Designing a minibinder against Sphingobacterium immunity protein 43

A protein surface that mixes aromatic rings with charged groups poses a chemical problem: a binder must cover the rings without leaving the charges stripped of water and unpartnered. Immunity protein 43 of a Sphingobacterium polymorphic toxin system presents such a surface, largely on strands and loops.

The target sequence is: MKIGRTLFWFKDGDEQLNKLTDDFFGLGFLLNRLLNEKYDGKKIKFINIDFFTENTFKLYPILPKEAPYCYNGHLRYYGVFDFHLFESFSYEERYNFVWEKAHKYLIEAAKNNKNPKLIEAVNYAYKKGLELELNPDFRVIDVFIPIDGKEVRASIWILFQKDGMASKFTLQSSENLIFEQVLDKTEKGVEIFLEMYKSIAIENGNIVIKGRKDIASLPVKIPLSKIII

The starting design, an 83-residue minibinder, is: MVASIEALMSDIMEEYIEKGADFDYNKAKNKLKKEAKENGFDKEQLLFLLKFYEKELKAELFDVEEEKVEEAYKVVKKIIEDI

Modelled complex:
């Protein structure tokens, strides 16, 4: 991937607005994924998009309000937002607001950095995200396994929910869902949850989901006897 | 500028993680000291910026074990205290 991470940050004065930052972790992941589908320019380590209140800039006038910055592969935009107005928005309106601002901010940053390939990727990501209805859910593992002589699509989904994140195992045959099981749930913004799963295989009459050895809930074993094709 | 300081702190943390025993503490300290001087930041302001950006700095080490991320953060803090 040419862009390492894309993150949204929310602050009011000297206070980190952790709930808002966590609420937008999924949208930042979606933006990063979509940018990387198109971006083939010079490597960018991090994109940080700030939403700071007027109180933040008043308290810390050293911060470059409403300006892009690029240093050694770090790209940041110091955005401003009206927290009271933002609180009046519905969940969907907040997502659309952040998506539209991210588009504007990254176009400005790309122009300032003379990076036309980033302009192209940002325009692509903006449009594609709207087509996906800003839904960050995705498959972290997606393989075909043989069950009763048939190839079955086995996937682990990461779901970004309003009260946290979940992982879900699914089996699909010819696009029909034949099995699903929630594997785990966590709070918003827990990034380890995105990497903990490593493989799906069949072992000794079970579907075995393996991952990091320091995760006590792994491996997960699902008997093939529970699977009806 | 403030953003260059945050980016340098991030790069120092990444270098600590990547290089292990080959991490050059004094080189990192001298680079941070030089950048701070060029932007007019003293030690107290650097400690403030480290705390202000703590969550961002740690999140940028996405695929790194939590204990290692904490070690890297503390290394930057010690570097600032040694300036």
């Amino acid at each position: 991937m040419k862009i390492g991470r894309t993150l949204f940050w929310f602050k009011d004065g000297d206070e980190q607005l952790n709930k808002l930052t966590d609420d937008f972790f999924g949208l930042g992941f979606l933006l990063n994924r979509l940018l990387n589908e198109k971006y083939d320019g010079k490597k960018i380590k991090f994109i940080n998009i700030d939403f700071f209140t007027e109180n933040t800039f008043k308290l810390y006038p050293i911060l470059p309000k409403e300006a892009p910055y690029c240093y050694n592969g770090h790209l940041r935009y110091y955005g401003v937002f009206d927290f009271h107005l933002f609180e009046s928005f519905s969940y969907e309106e907040r997502y659309n607001f952040v998506w539209e601002k991210a588009h504007k901010y990254l176009i400005e940053a790309a122009k300032n950095n003379k990076n036309p390939k980033l302009i192209e990727a940002v325009n692509y990501a903006y449009k594609k995200g709207l087509e996906l209805e800003l839904n960050p859910d995705f498959r972290v593992i997606d393989v075909f396994i043989p069950i009763d002589g048939k190839e079955v699509r086995a996937s682990i989904w990461i779901l970004f929910q309003k009260d946290g994140m979940a992982s879900k195992f699914t089996l699909q045959s010819s696009e029909n869902l034949i099995f699903e099981q929630v594997l785990d749930k966590t709070e918003k913004g827990v990034e380890i949850f995105l990497e903990m799963y490593k493989s799906i295989a069949i072992e000794n009459g079970n579907i075995v989901i393996k991952g990091r050895k320091d995760i006590a809930s792994l491996p997960v074993k699902i008997p093939l006897s529970k699977i009806i094709i | 500028m403030v953003a260059s300081i945050e980016a340098l702190m991030s790069d120092i943390m990444e270098e600590y993680i990547e290089k292990g025993a080959d991490f050059d503490y004094n080189k990192a300290k001298n680079k941070l000291k030089k950048e701070a001087k060029e932007n007019g930041f003293d030690k107290e302001q650097l400690l403030f910026l480290l705390k202000f950006y703590e969550k961002e700095l740690k999140a940028e080490l996405f695929d790194v074990e939590e204990e290692k991320v904490e070690e890297a953060y503390k290394v930057v803090k010690k570097i600032i205290e040694d300036i």

All structures and binding outcomes here are computed predictions, and none was measured in a laboratory.

The binder meets the target mainly through two helices. Helix 1 lies against the target's Tyr69, Tyr71 and His74, while helix 3 runs past its Tyr60, Lys11 and Trp9. Each candidate is made from, and compared with, the best design so far, called the incumbent.

The first candidate, A7F in helix 1, is predicted to bind worse. Binder Ala7 rests against target Tyr71 and His74, and phenylalanine reaches Tyr69 as well. Other contacts disappear, however, including the salt bridge from binder Asp11 to target Lys45. The ring seems to make room for itself at its neighbours' expense, and the starting design remains the incumbent.

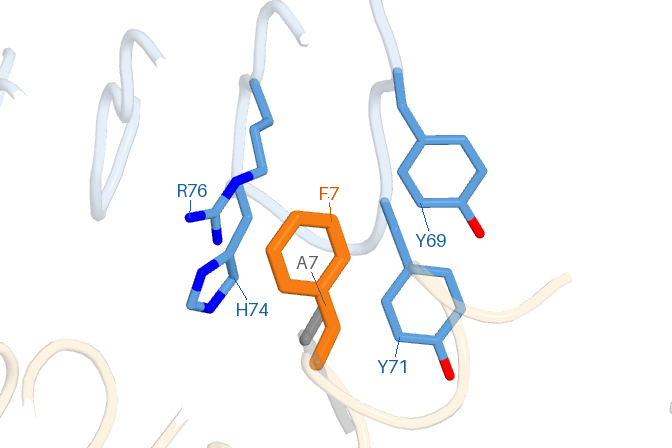
A7F is shown with the old side chain in gray, the new one in orange, and target Tyr69, Tyr71, His74 and Arg76 in blue. Each close-up shows one of several predicted models, with close polar atoms joined by dashes; the text goes by what most predictions agree on, which may be fewer bonds.

A59G, in helix 3, is predicted to destabilize the complex. Binder Ala59 touches target Trp9, whereas glycine makes no lasting contact. Removing the methyl group probably gives up a small hydrophobic contact, and glycine's flexibility may also weaken the helix.

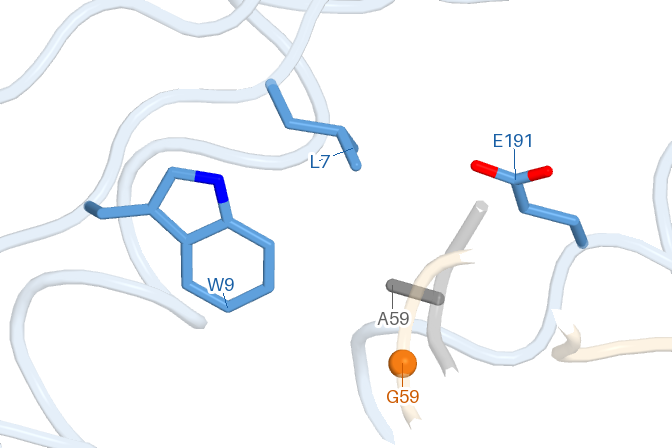
A59G is shown beside target Leu7, Trp9 and Glu191.

With F52Y, also in helix 3, the design is predicted to bind better. Both rings lie against target Lys11, Tyr60 and Leu63, and a backbone hydrogen bond to Lys11 persists. Tyrosine loses contact with the target's own Phe52 but adds a hydrogen bond to the backbone of target Gly13. That polar anchor plausibly explains the gain, although the hydrogen bond to target Tyr78 also passes from binder Tyr53 to Ala3. This candidate becomes the incumbent.

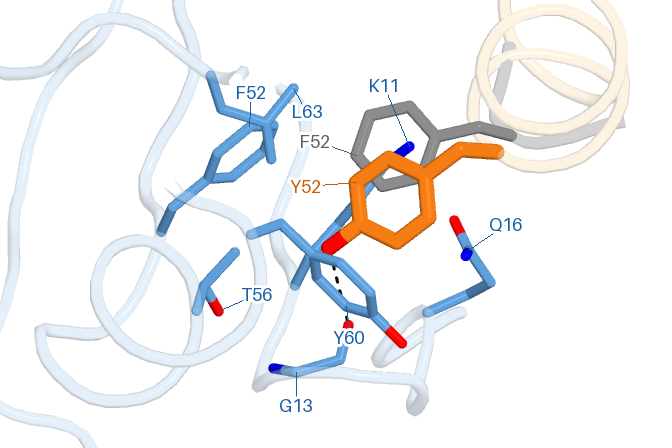
F52Y is shown among target Lys11, Gly13, Phe52, Tyr60 and Leu63.

The A59D candidate is predicted to bind far worse. It yields no reliable bound arrangement, so there are no new contacts to inspect. A likely difficulty is that the methyl group against target Trp9 becomes a charged side chain, which is costly to remove from water.

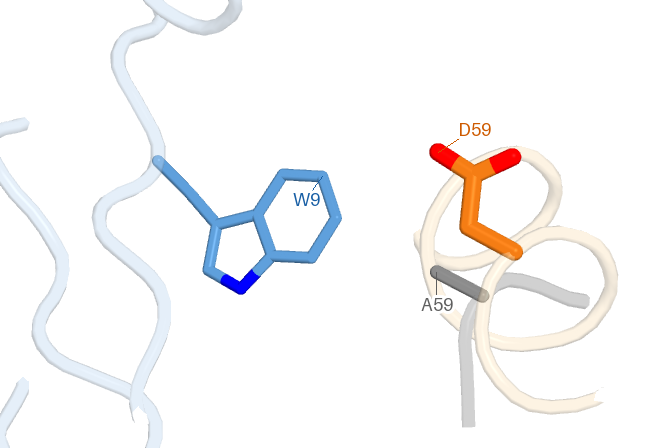
A59D is shown with target Trp9.

D63E, in the loop after helix 3, is predicted to bind worse. Binder Asp63 sits near the like charge of target Glu195. Glutamate keeps that charge on a longer arm and only grazes target Glu195 and Arg212. These contacts do not clearly explain the loss.

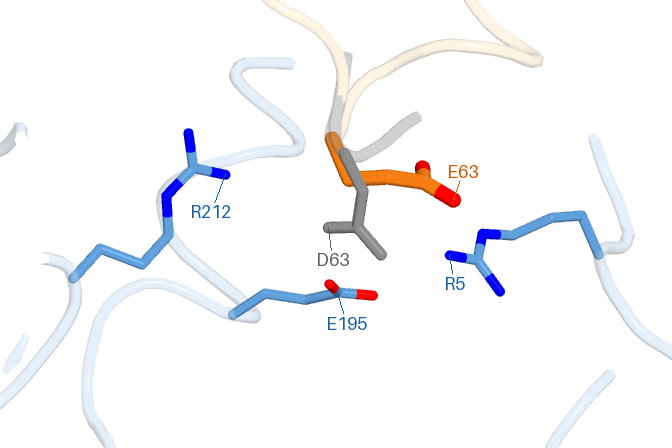
D63E is shown near target Arg5, Glu195 and Arg212.

In the same loop, F62E is predicted to destabilize the complex greatly. Binder Phe62 lies against target Arg5 and Glu191, and with glutamate the binder can no longer be placed with confidence. Pairing with the arginine might seem attractive, but losing the ring and bringing an acid near Glu191 probably outweigh any such benefit.

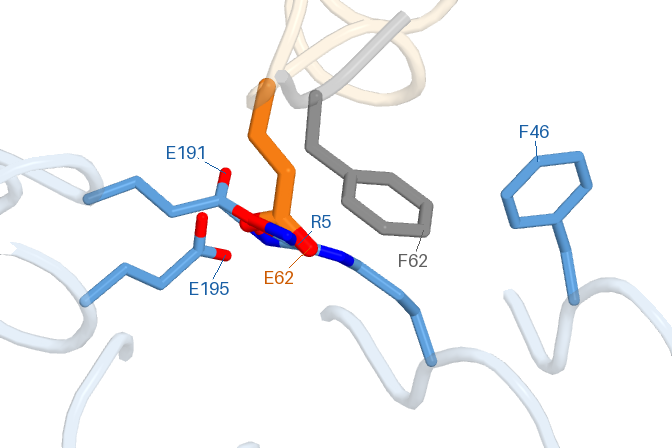
F62E is laid onto the incumbent's pose beside target Arg5, Phe46, Glu191 and Glu195.

Y52R, back in helix 3, is predicted to bind far worse. Binder Tyr52 supplies both ring packing and the bond to target Gly13, while the arginine variant has no dependable pose. Arginine can donate hydrogen bonds, but its flexibility and its positive charge beside target Lys11 probably make it a poor substitute.

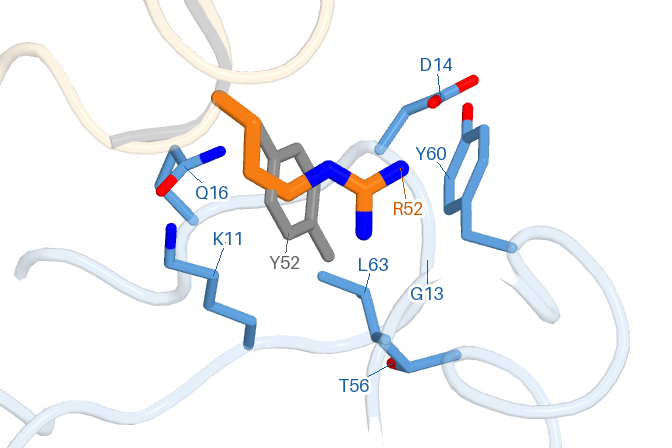
Y52R is laid onto the incumbent's pose near target Lys11, Gly13, Tyr60 and Leu63.

The helix 1 edit A3W is predicted to destabilize the complex severely. Binder Ala3 fits against target Tyr69 and Tyr78, with a backbone hydrogen bond to the latter. Tryptophan also reaches target Ile62, Leu63 and Pro64, but that bond goes, as do the contacts of binder Met1 and Ser4 with target Tyr69. Touching more residues apparently cannot make up for disturbing the start of the helix.

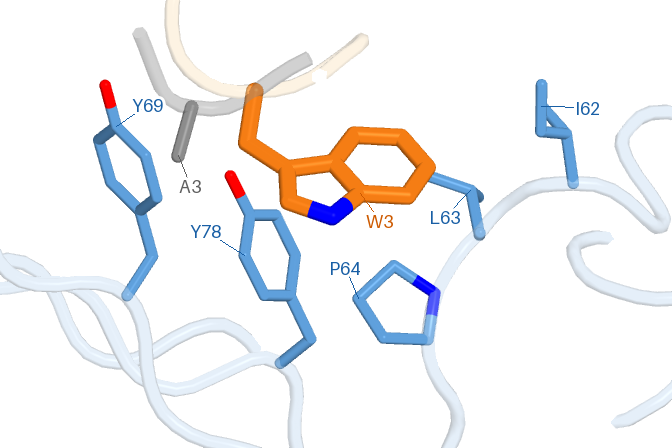
A3W is shown with target Ile62, Leu63, Pro64, Tyr69 and Tyr78.

F48W, in helix 3, is predicted to stabilize the complex. Binder Phe48 leans on target Tyr60, and tryptophan keeps this contact while adding a hydrogen bond to the same residue. Its broader ring and its NH group could both help. Elsewhere, binder Ser4 loses a backbone hydrogen bond to target Tyr69, and binder Asp63 is no longer close to target Glu195. The incumbent now carries F48W + F52Y.

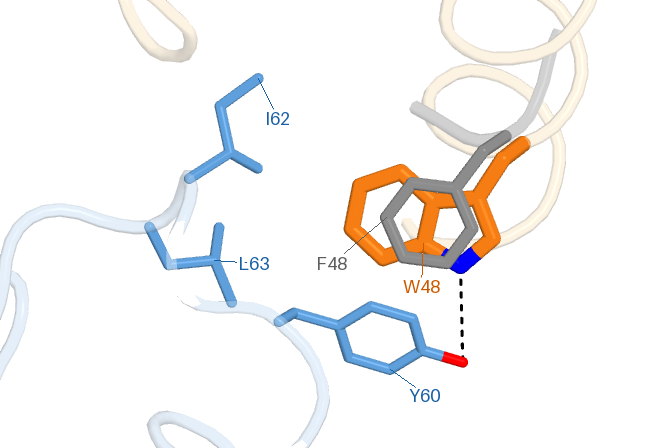
F48W is shown beside target Tyr60, Ile62 and Leu63.

With E56L, further along helix 3, the design is predicted to bind far worse. Binder Glu56 touches target Trp9 and forms a salt bridge with Lys11, despite the nearby negative charge of target Asp50. Leucine would remove that repulsion, yet no trustworthy pose emerges. The salt bridge appears to be worth more than the repulsion costs.

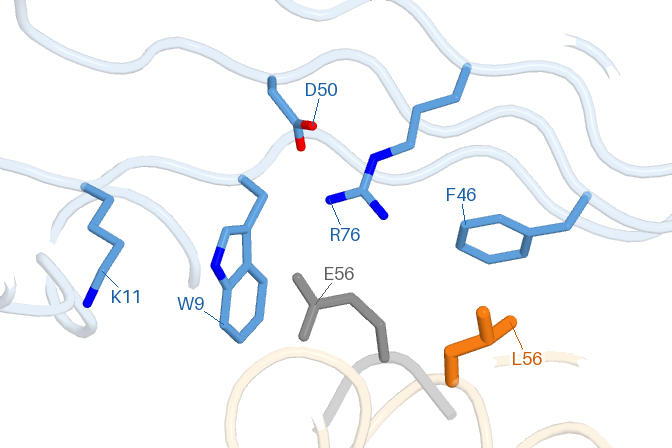
E56L is shown among target Trp9, Lys11, Asp50 and Arg76.

Y52F restores the starting residue and is predicted to bind much worse. Phenylalanine touches target Lys11, Phe52, Thr56, Tyr60 and Leu63, but lacks the tyrosine residue's hydrogen bonds to target Gly13 and Gln16. Comparisons in both directions now favor the hydroxyl. The loss here exceeds the earlier gain, perhaps because binder Trp48 has changed the surroundings.

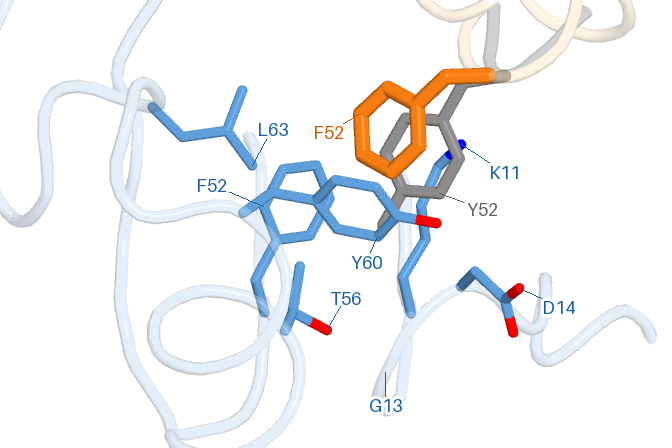
Y52F is shown with target Lys11, Gly13, Phe52, Thr56, Tyr60 and Leu63.

At the neighbouring position, Y53F is predicted to bind better. Binder Tyr53 lies against target Arg76, whereas phenylalanine settles against the hydrophobic target residues Phe52 and Leu63. Arg76 gains salt bridges with binder Glu56 and Glu60, so removing this hydroxyl may both improve packing and free the arginine to pair. Helix 1 loses some contacts, including its Asp11 bridge to target Lys45. The incumbent becomes F48W + F52Y + Y53F.

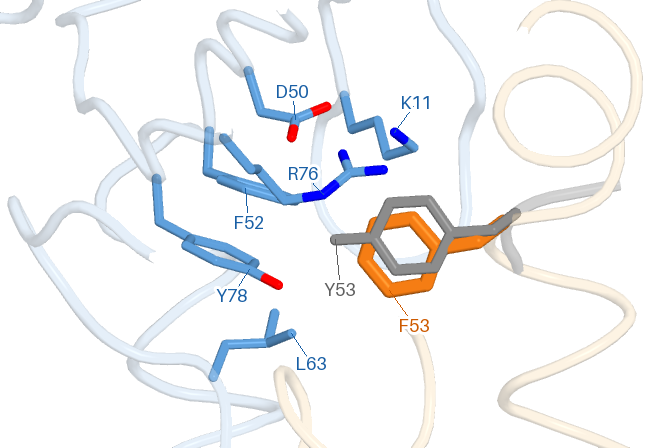
Y53F is shown among target Phe52, Leu63, Arg76 and Tyr78.

Applied to this incumbent, A59D is predicted to destabilize the complex strongly. This time a pose is available: aspartate makes a backbone hydrogen bond to target Arg5 but gives up alanine's contact with target Trp9, and binder Glu60 loses its bridge to target Arg76. A large loss in both backgrounds suggests that aspartate suits this spot poorly.

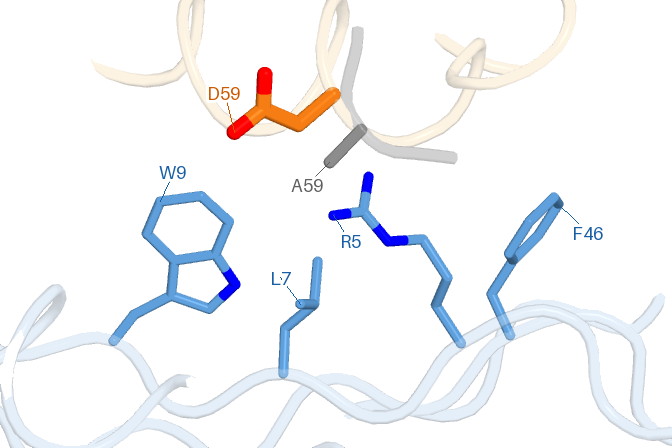
A59D is shown beside target Arg5, Leu7, Trp9 and Phe46.

E6F, in helix 1, is predicted to bind far worse. Binder Glu6 forms a salt bridge with target Arg76 and a hydrogen bond with Tyr78. Phenylalanine can make neither and merely brushes Arg76, which also loses binder Glu60 as a partner. The edit seems to unravel a polar network shared by both helices.

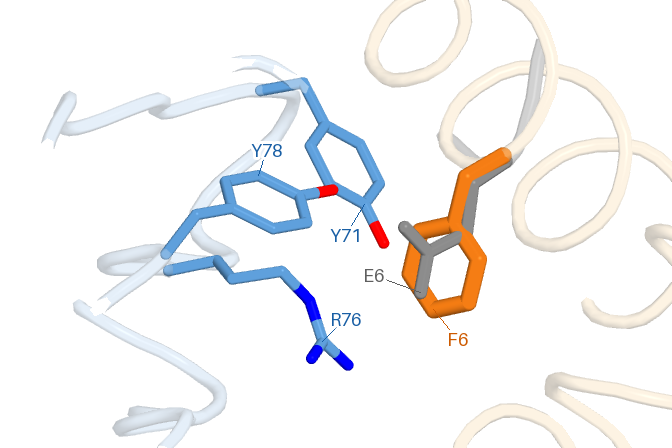
E6F is shown with target Tyr71, Arg76 and Tyr78.

The helix 3 edit K55Y is predicted to destabilize the complex greatly. Binder Lys55 lies along target Trp9 and hydrogen bonds to Asn18. Tyrosine touches both, reaches target Gln16 and bonds to Asp22, but the whole binder shifts. Although helix 1 regains contacts, binder Tyr52 loses its bond to target Gly13, and both Tyr52 and Phe53 leave target Phe52. Those losses probably outweigh the gains.

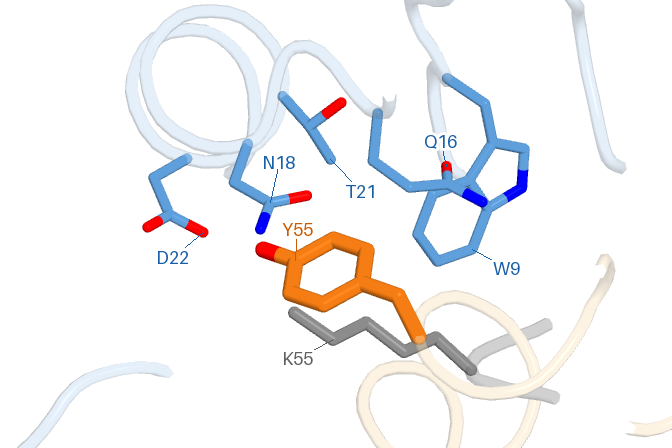
K55Y is shown near target Trp9, Gln16, Asn18 and Asp22.

With A3M in helix 1, the design is predicted to bind much worse. Methionine contacts target Tyr71 in place of Tyr69 and Tyr78, and binder Val2 comes away from target Ile62 and Leu63. Together with A3W, this suggests that the position has little room for a large side chain, whether rigid or flexible.

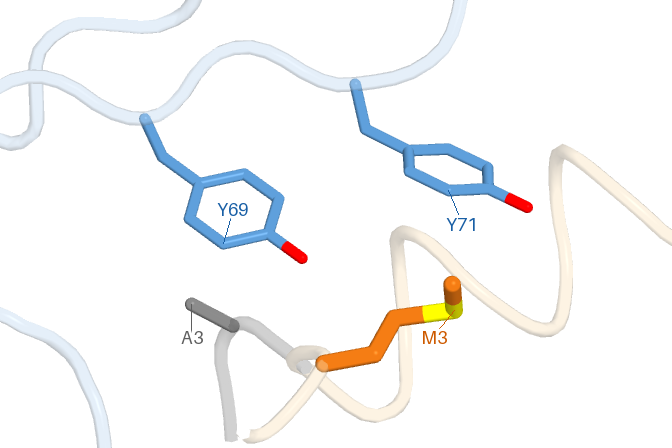
A3M is shown near target Tyr69 and Tyr71, with the old binder laid onto the new pose.

The best design overall carries F48W + F52Y + Y53F. It is predicted to bind far better than the starting design, and its interface is modelled with confidence.

Its sequence is: MVASIEALMSDIMEEYIEKGADFDYNKAKNKLKKEAKENGFDKEQLLWLLKYFEKELKAELFDVEEEKVEEAYKVVKKIIEDI

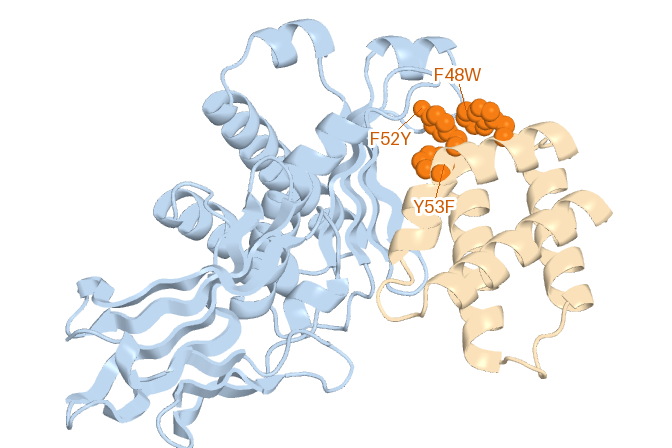
The final complex is shown with the target in pale blue, the binder in pale orange and the side chains that differ from the start as orange spheres.

Against this target, the predictions favor a closely fitted aromatic group on binder helix 3: tryptophan at position 48 against target Tyr60, tyrosine at 52 bonding to the backbone of target Gly13, and phenylalanine at 53 against target Phe52 and Leu63. The final model retains the packing of Trp48 but not its hydrogen bond, so that bond may be dispensable. A ring hydroxyl is favored at 52, where it has a backbone partner, and disfavored at 53, where a nonpolar contact is available.

Around this group, the predictions favor keeping binder Glu6 and Glu56 to meet target Arg76 and Lys11, the ring of binder Phe62 beside target Arg5, and binder Lys55 along target Trp9. Alanine is preferred to every replacement tried at binder positions 3, 7 and 59, where the helices approach target rings. The changes to avoid are bulk at 3, 7 or 55, glycine or aspartate at 59, charged replacements for the rings at 52 and 62, and hydrophobic replacements for the paired glutamates.